Reading a nanobody's interface with a phage-type tail assembly chaperone

How does a small antibody domain hold on to a helical protein, and which of its side chains matter? The target here is a tail assembly chaperone from Bacillaceae, possibly one domain of a longer protein. The binder is a nanobody of 122 residues, numbered straight along the chain rather than by an antibody scheme. Everything said here about binding, structures and outcomes alike, comes from a computer model's predictions, and none of it has been measured at the bench.

The target's sequence is: MAELIIDDKTYQAKATFKFEKLANERYSESGGQDIGGFMSIYLGLLQFDSLSLLAFWDCALQHYKKDRPSIDAIEDKLEELIEEDSEQPFKDVFGVLDDSGFFRKRVKDIWTELEKEEPEREEETPEQAKEREDQKKMIEFMKKRREELKEQTSTK

The starting nanobody's sequence is: QVQLQESGGGLVQAGGSLRLSCAASGTRGMILDMGWYRQAPGKERELVASIDILLDANYADSVKGRFTISRDNAKNTVYLQMNSLKPEDTAVYYCAVEAGSVIRRGRSLDYWGQGTQVTVSS

Predicted structure:
Amino acid sequence: MAELIIDDKTYQAKATFKFEKLANERYSESGGQDIGGFMSIYLGLLQFDSLSLLAFWDCALQHYKKDRPSIDAIEDKLEELIEEDSEQPFKDVFGVLDDSGFFRKRVKDIWTELEKEEPEREEETPEQAKEREDQKKMIEFMKKRREELKEQTSTK
Amino acid sequence: QVQLQESGGGLVQAGGSLRLSCAASGTRGMILDMGWYRQAPGKERELVASIDILLDANYADSVKGRFTISRDNAKNTVYLQMNSLKPEDTAVYYCAVEAGSVIRRGRSLDYWGQGTQVTVSS
């Protein structure tokens, strides 16, 4: 269970419908592909992206309603934690999403989508070939990172 | 809007060592390739070493065995350990990174540092 301590108050992260609604409302990405906010946060945690860590806590504390800490208070605390250890804050929260029964289908769908490979095109340009290979490298990296984070959770 | 902060350059005697570092910040995507290029006065910029996100490194022939590239994916930082430095290694060294996104499929973007001077005296 992941906790955040702000001004001597302990806040517990929770995998909830409120999490998913806020993630999709506030943290969805627009661009070449419409990616929901849950997926964006999940993948950002695997990349140790600090803005995704902030988005995670913003969403994970929604179940406190009026009693939740402000986004500014969360931001200040996370800056402190990341300065102490650039990896541990991400390791502490990943299981909230990856091990959640509530999010199990969403996590499975993310990996199904990521593991779809685009077929090689006939007469690919060197640029197109590089883009396809870069995608493969990024997916491989994230698969390794996920297994590393699952092993840490098991050890504890 | 990736920003690159280079450090570690300077003046060193031939045979000496320097360690360059370059930290990437401000990325919303993944840093695919990180590397170092150099440009000596009157010459074209050339690749020195690169390392991909899976930690596979590539080196120019002129530096193999003397330089070692490494990266810390948690800090998005690339390092170049330069040993057995020669006067011909004198150049401005530029950090370069290539950023992409598994979410926003498409062409990656290249970013360059401001450069750091390395001077090797005989």

How does this starting design sit? In the model, its three CDR loops cover a mostly helical surface that mixes greasy patches with many charges. From CDR1, Met30 lies against the target's Gln47, Met138, Phe141 and Met142, while Leu32 rests on Asp134 and Met138. From CDR2, Leu54 nestles among Lys137, Glu140 and Phe141, with Ile53 beside it and Asp52 pairing with Lys137. From CDR3, Ile103 meets Ile35 and Leu43, Val102 meets Ile139, and Glu98 pairs with Lys130. Four binder arginines face target glutamates: Arg28 and Arg104 both pair with Glu29, Arg105 with Glu118, and Arg107 with Glu127.

Could you give me your verdict on L32F/G100R, one mutation in CDR1 and one in CDR3: a help, a hindrance, or neither for binding the target? Neither, really; predicted binding is about the same, and the starting design remains the best design so far. Phe32 keeps Asp134 and Met138 and adds Lys137. Arg100, where glycine only grazed Met138, now pairs with Asp134 but sits near the like-charged Lys130. Meanwhile Glu98 loses its salt bridge with Lys130. Perhaps the new charge pair simply offsets the lost one.

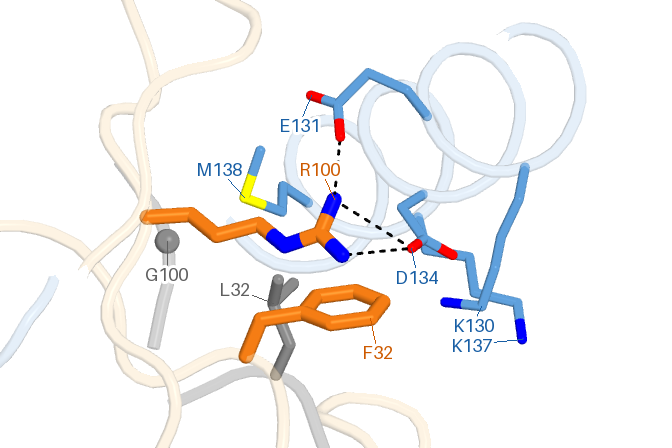
Close-up of L32F/G100R with target residues Lys130, Glu131, Asp134, Lys137 and Met138, the old side chains in gray, the new in orange and the target in blue. These views use one predicted model apiece and draw its polar contacts as dashes; the text goes by what most predictions agree on, which may be fewer bonds.

What verdict would you give L54G/R107N, in CDR2 and CDR3? Unfavourable; predicted binding goes down by a large margin, and the best design so far is kept. Leu54 had Lys137, Glu140 and Phe141 around it, and Arg107 had its salt bridge with Glu127. The model cannot place the new version with confidence, so there are no new contacts to read. Glycine has no side chain to fill the greasy spot and asparagine has no charge to offer Glu127, so either loss may contribute; the pair can't be separated here.

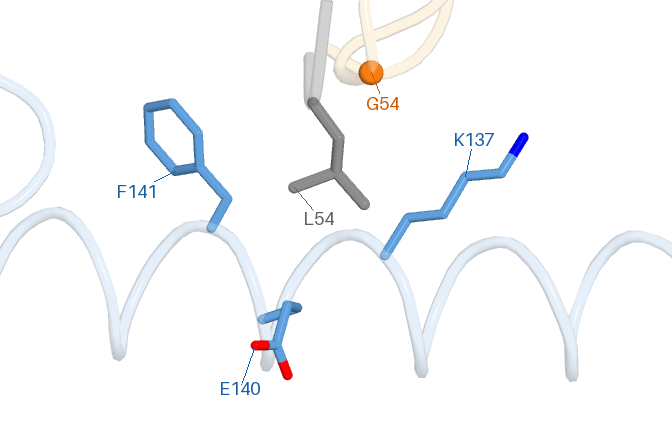
Close-up of L54G with target residues Lys137, Glu140 and Phe141.

Does R28F/S101I, in CDR1 and CDR3, weaken or strengthen the grip of this binder on the target? It weakens it, and the predicted drop is large, so the best design so far stands. Arg28 was paired with the target's Glu29, and Ser101 lightly touched Gln135 and Met138. Again the model settles on no trustworthy position. Phenylalanine carries no charge to answer Glu29, which is a likely part of the trouble, though the share owed to Ile101 is unknown.

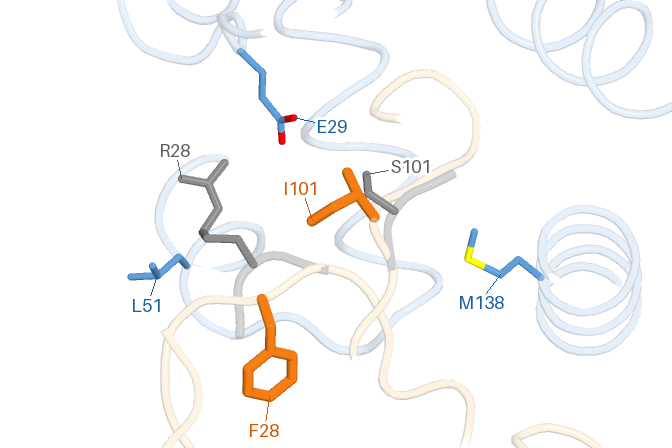
Close-up of R28F/S101I with target residues Glu29, Leu51 and Met138.

And I53T/R104K, in CDR2 and CDR3: a help, a hindrance, or neither? A hindrance, and a large one by the model's reckoning; the best design so far is unchanged. Ile53 lay against Lys137 and Phe141, while Arg104 paired with Glu29. No dependable arrangement emerges for the mutant. Lysine keeps the positive charge, whereas threonine is smaller and more polar than isoleucine, so the loss of greasy surface may matter more, but this round doesn't isolate it.

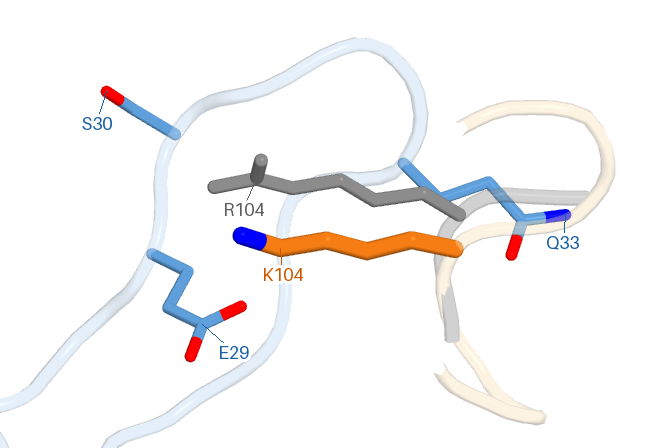
Close-up of R104K with target residues Glu29, Ser30 and Gln33.

What verdict would you give M30I/I103V, a trim in CDR1 and another in CDR3? Neutral; predicted binding is flat, and the best design so far carries on. Ile30 still lies against Gln47, Met138 and Met142, but no longer Phe141. Val103 keeps Ile35 and trades Leu43 for Met39. Both replacements stay hydrophobic, which probably explains why so little changes.

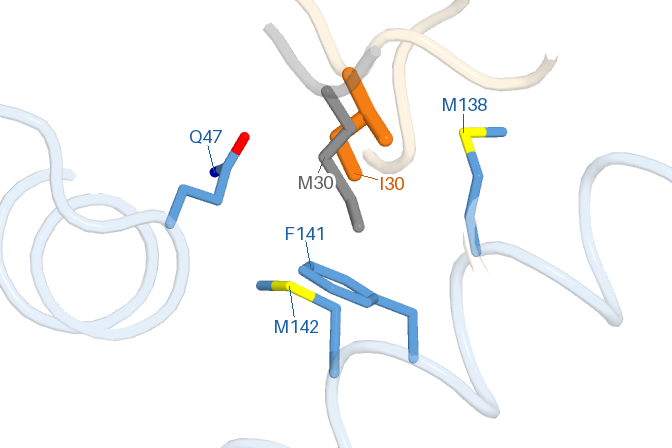
Close-up of M30I with target residues Gln47, Met138, Phe141 and Met142.

Now a single mutation in CDR2, L54V: does it weaken or strengthen the grip? It weakens it, with a large predicted loss, and the best design so far stays. Leu54 touched Lys137, Glu140 and Phe141; for Val54 the model gives no reliable placement. Valine is just as greasy but smaller, so the likely inference is that size matters here. With no partner mutation, the effect belongs to position 54.

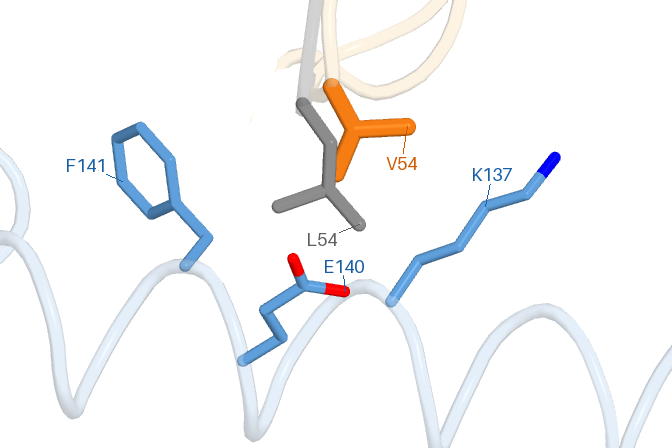
Close-up of L54V with target residues Lys137, Glu140 and Phe141.

What of going larger, with L54W/G106S in CDR2 and CDR3: a help, a hindrance, or neither? A hindrance; predicted binding is worse, and the best design so far holds its place. Trp54 keeps Glu140 and Phe141 and reaches Lys144, but leaves Lys137. Around it, Asp52 loses its salt bridge with Lys137 and Ile53 its contact there. Residue 106 merely shifts from grazing Glu131 to grazing Gln135. Tryptophan's bulk may disturb the neighbours around Lys137, though the two mutations came together.

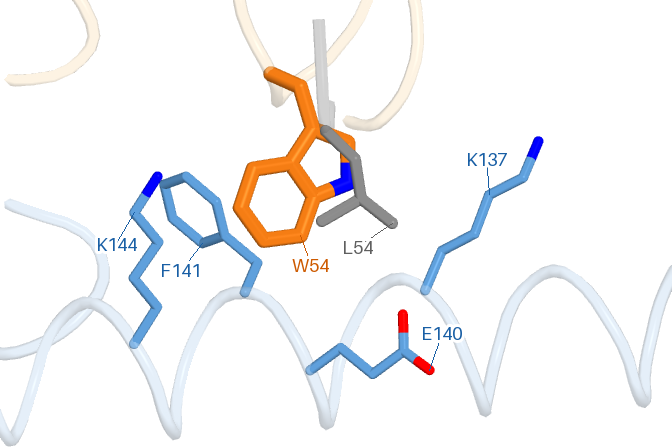
Close-up of L54W with target residues Lys137, Glu140, Phe141 and Lys144.

What verdict would you give G29D, alone in CDR1? Favourable; predicted binding goes up, and this becomes the best design so far. Yet the binder's Asp29 does no more than glycine did, lightly brushing Gln47. The changes lie elsewhere: Arg28 gains a hydrogen bond to Ser40, Val102 now also meets Leu114 and Met138, and Arg104 gives up its salt bridge with the target's Glu29. The new side chain's own contacts don't explain the gain; Val102's wider greasy contact might contribute.

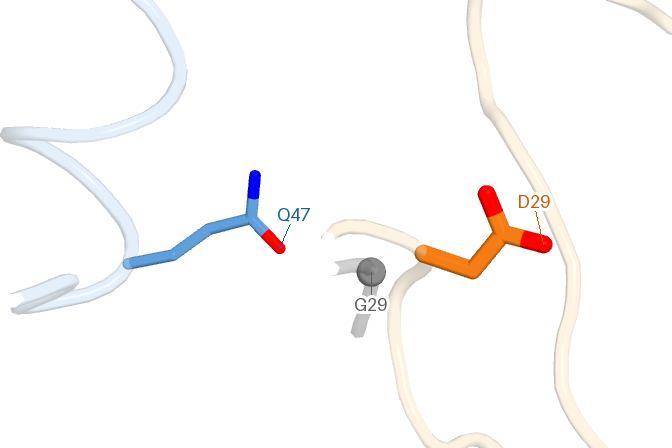
Close-up of G29D with target residue Gln47.

On that design, does L32I/I103V, in CDR1 and CDR3, weaken or strengthen the grip? It strengthens it, the model predicts, and the pair is carried forward as the best design so far. Ile32 keeps Leu32's contacts with Asp134 and Met138. Val103 holds only Ile35, where Ile103 had also touched Gln33, Met39 and Leu43. Elsewhere Asp52 adds contact with Lys137, and Arg105 gains a hydrogen bond to the backbone of Lys116. Those gains may outweigh the smaller reach of valine, but neither mutation can claim the credit.

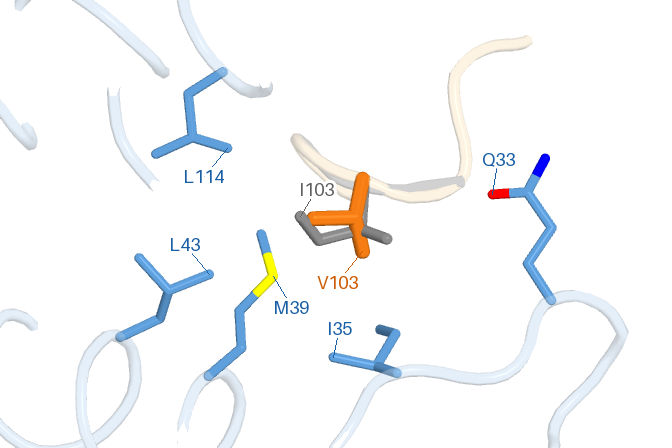
Close-up of I103V with target residues Gln33, Ile35, Met39, Leu43 and Leu114.

Could you give me your verdict on S101N/G106H, both in CDR3? Neither a help nor a hindrance; the prediction is about level, and the best design so far stays. Asn101 still grazes Gln135 and Met138 and adds a light touch on Ile35, while His106 has no lasting contact, where glycine just touched Glu131. Both positions seem to sit at the margin of the interface, which fits so small an effect.

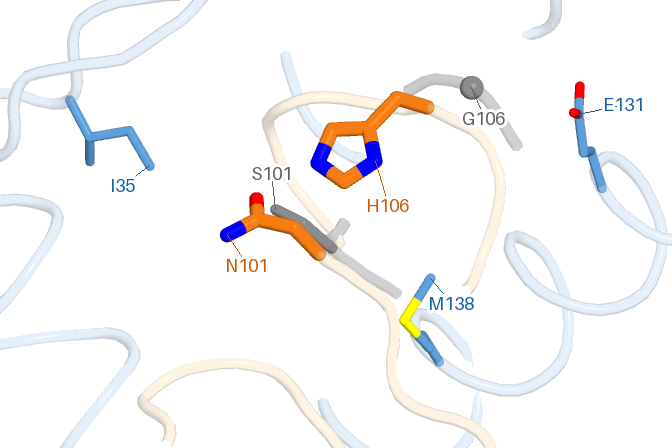
Close-up of S101N/G106H with target residues Ile35, Glu131 and Met138.

What verdict would you give L54V on this improved background? Unfavourable; predicted binding goes down, and the best design so far is retained. This time the model does place the side chain, and Val54 only skims Lys137, having lost Glu140 and Phe141. Valine's shorter side chain probably fails to fill the space leucine occupies. The direction matches the earlier test of the same mutation, though the loss is less drastic.

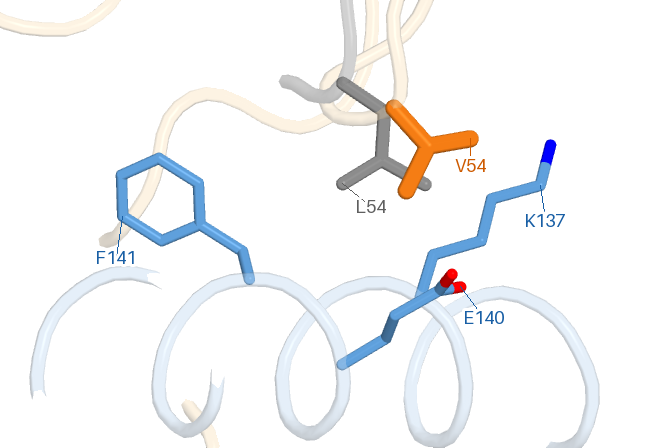
Close-up of L54V on the improved background, with target residues Lys137, Glu140 and Phe141.

Does G106H/R107K, two neighbours in CDR3, weaken or strengthen the grip? Neither; it is essentially unchanged in the prediction, and the best design so far remains. Lys107 loses the salt bridge Arg107 made with Glu127 and only brushes Glu131, while His106 finds no stable partner. Nearby, Val102 swaps Leu114 for Met142 and loses its backbone hydrogen bond to Gln135, as Val103 trades Ile35 for Glu29 and Leu43. The Glu127 salt bridge therefore looks dispensable.

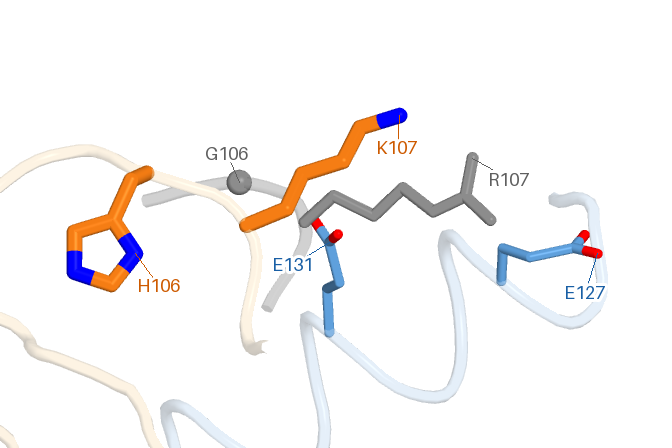
Close-up of G106H/R107K with target residues Glu127 and Glu131.

And V103F/R105T, also in CDR3: a help, a hindrance, or neither? A hindrance, with worse predicted binding, so the best design so far stands. Phe103 actually touches more, adding Met39 and Leu43 to Ile35. Thr105, however, only grazes Gln135, where Arg105 lay against it and made hydrogen bonds to the backbone of Glu113, Leu114 and Lys116. Losing those bonds is a plausible cause, but the larger Phe103 can't be ruled out.

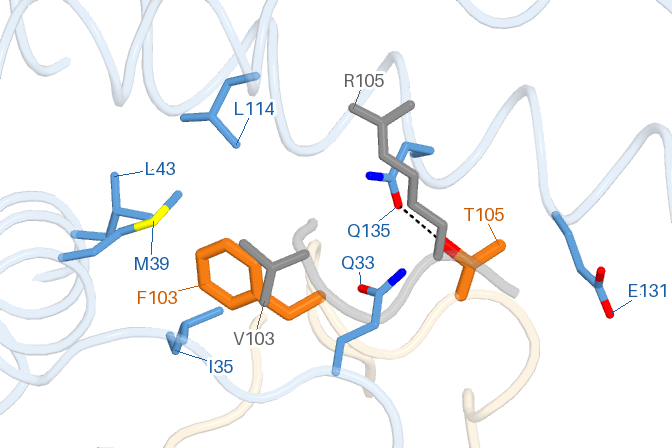
Close-up of V103F/R105T with target residues Gln33, Ile35, Met39, Leu43, Leu114, Glu131 and Gln135.

What verdict would you give S101P, on its own in CDR3? Unfavourable; predicted binding falls, and the best design so far is kept. Pro101 makes a backbone hydrogen bond to Gln135, and Arg104 gains a salt bridge with Glu118. But the neighbouring Val102 loses its own backbone bond to Gln135 along with Leu114 and Ile139. The losses at Val102 perhaps outweigh the gains.

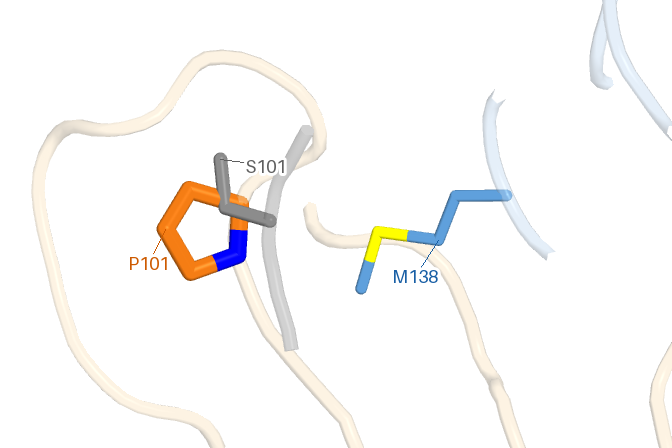
Close-up of S101P with target residue Met138.

Does V102N/V103M, side by side in CDR3, weaken or strengthen the grip? It weakens it, by the model's estimate, and the best design so far is untouched. Val102 had Leu114, Met138 and Ile139 around it, and Val103 had Ile35; both replacements lose all steady contact with the target. Arg105 also drops its hydrogen bonds to the backbone of Glu113 and Lys116. Polar asparagine is a poor match for Val102's greasy surroundings, a likely factor, though Met103 shares the round.

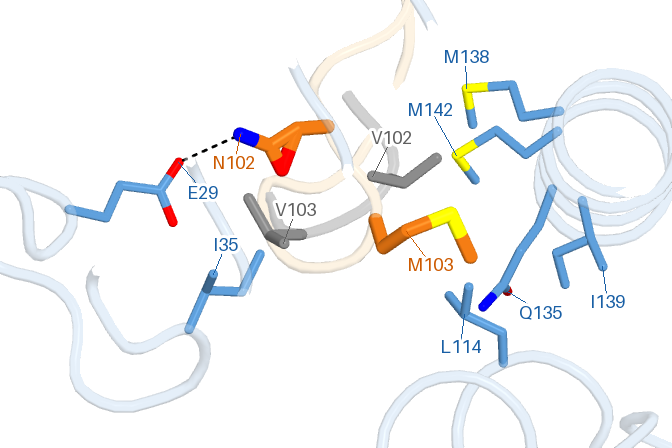
Close-up of V102N/V103M, the old binder laid onto the new pose, with target residues Glu29, Ile35, Leu114, Gln135, Met138, Ile139 and Met142.

Could you give me your verdict on E98D/R107S, again in CDR3? A help; predicted binding improves, and this is the new best design so far. Asp98 keeps Glu98's salt bridge with Lys130, and also its uneasy closeness to Asp134. Ser107 abandons the salt bridge with Glu127 and touches nothing steadily. Ile32 gains contact with Lys137, while Arg105 loses a hydrogen bond to the backbone of Lys116. These contacts don't clearly account for the gain, and the two mutations can't be told apart.

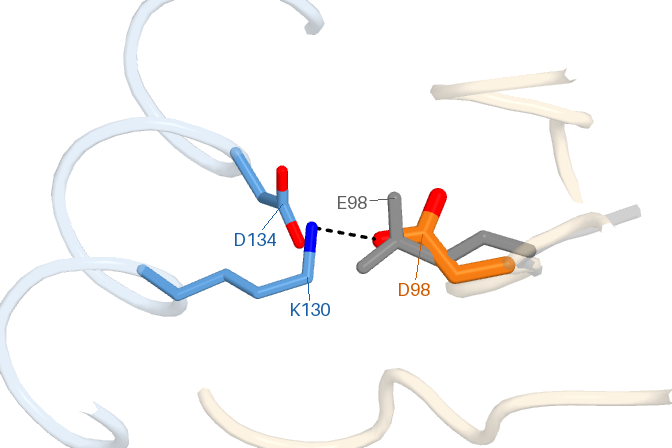
Close-up of E98D with target residues Lys130 and Asp134.

What verdict would you give S101N, now alone? Neutral; predicted binding is flat, and the best design so far stays. Asn101 touches Gln135 and Met138 as lightly as serine did, with faint additions at the target's Glu29 and Ile35. Arg105 regains its hydrogen bond to the backbone of Lys116. Such light contact probably makes for little effect.

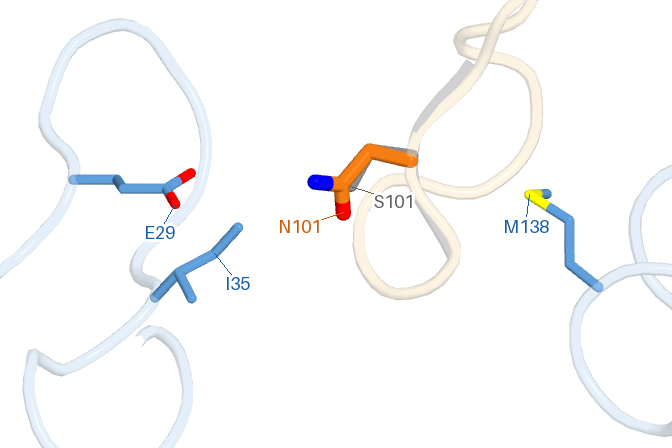
Close-up of S101N with target residues Glu29, Ile35 and Met138.

Does R28K/L54F, in CDR1 and CDR2, weaken or strengthen the grip? It weakens it in the prediction, and the best design so far is not replaced. Arg28 had come to pair with Asp49, rest on Leu51 and hydrogen-bond to Ser52; Lys28 instead pairs with Glu29 and hydrogen-bonds to Ser40. Phe54 keeps all three of leucine's partners, yet Asp52 and Ile53 no longer lie against Lys137. Phenylalanine's larger ring may be displacing those neighbours, but the change at Arg28 is an equal suspect.

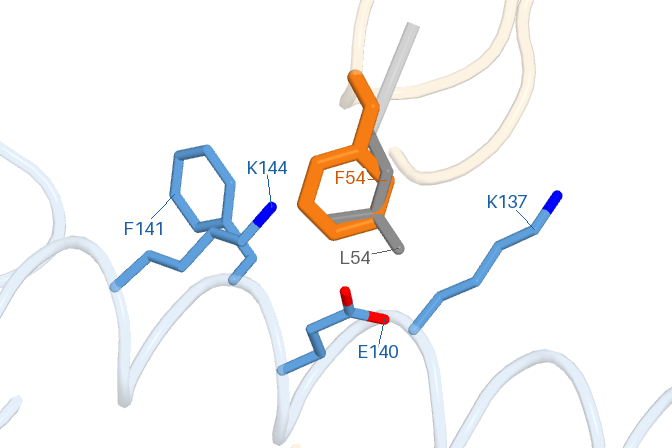
Close-up of L54F with target residues Lys137, Glu140, Phe141 and Lys144.

So which design comes out on top? It is the one with G29D/L32I/E98D/I103V/R107S relative to the start, and it is predicted to bind far better than the starting design.

The final nanobody's sequence is: QVQLQESGGGLVQAGGSLRLSCAASGTRDMIIDMGWYRQAPGKERELVASIDILLDANYADSVKGRFTISRDNAKNTVYLQMNSLKPEDTAVYYCAVDAGSVVRRGSSLDYWGQGTQVTVSS

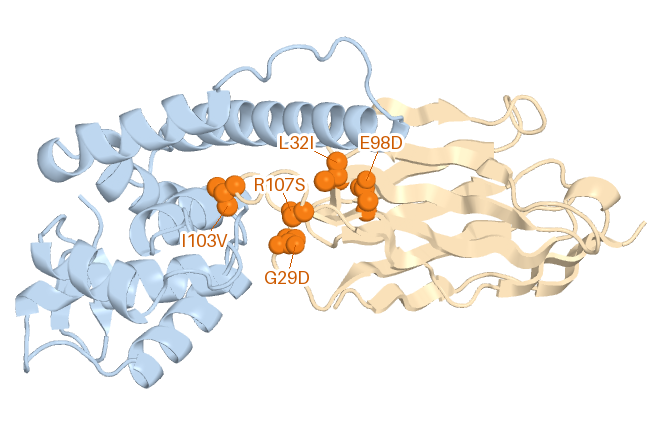
The whole final complex, target in pale blue and binder in pale orange, with the side chains that differ from the start as orange spheres.

What, then, does this target want from a binder? The predictions favor a leucine at position 54, against Lys137, Glu140 and Phe141. Valine loses out there twice on its own, and glycine, tryptophan and phenylalanine all fare worse in company. They also favor compact greasy side chains in CDR1 and CDR3: isoleucine at 32, and valine at 102 and 103, near Met138, Ile139, Leu114 and Ile35. Phenylalanine or methionine at 103 appears only in losing pairs, so the case against them is suggestive.

Charge matters too. Acids at 52 and 98 suit Lys137 and Lys130, and aspartate at 98 arrives with a gain it shares with R107S. Arginine looks best kept at 28 and 105, though every test there was paired. The salt bridge from position 107 to Glu127 seems expendable, since lysine and serine there both come without a loss. Aspartate at 29 helps for reasons its contacts don't show, and position 101 accepts asparagine but not proline. What to avoid, on these predictions, is shrinking Leu54, and probably also putting a polar residue at 102 or giving up the charge at 28.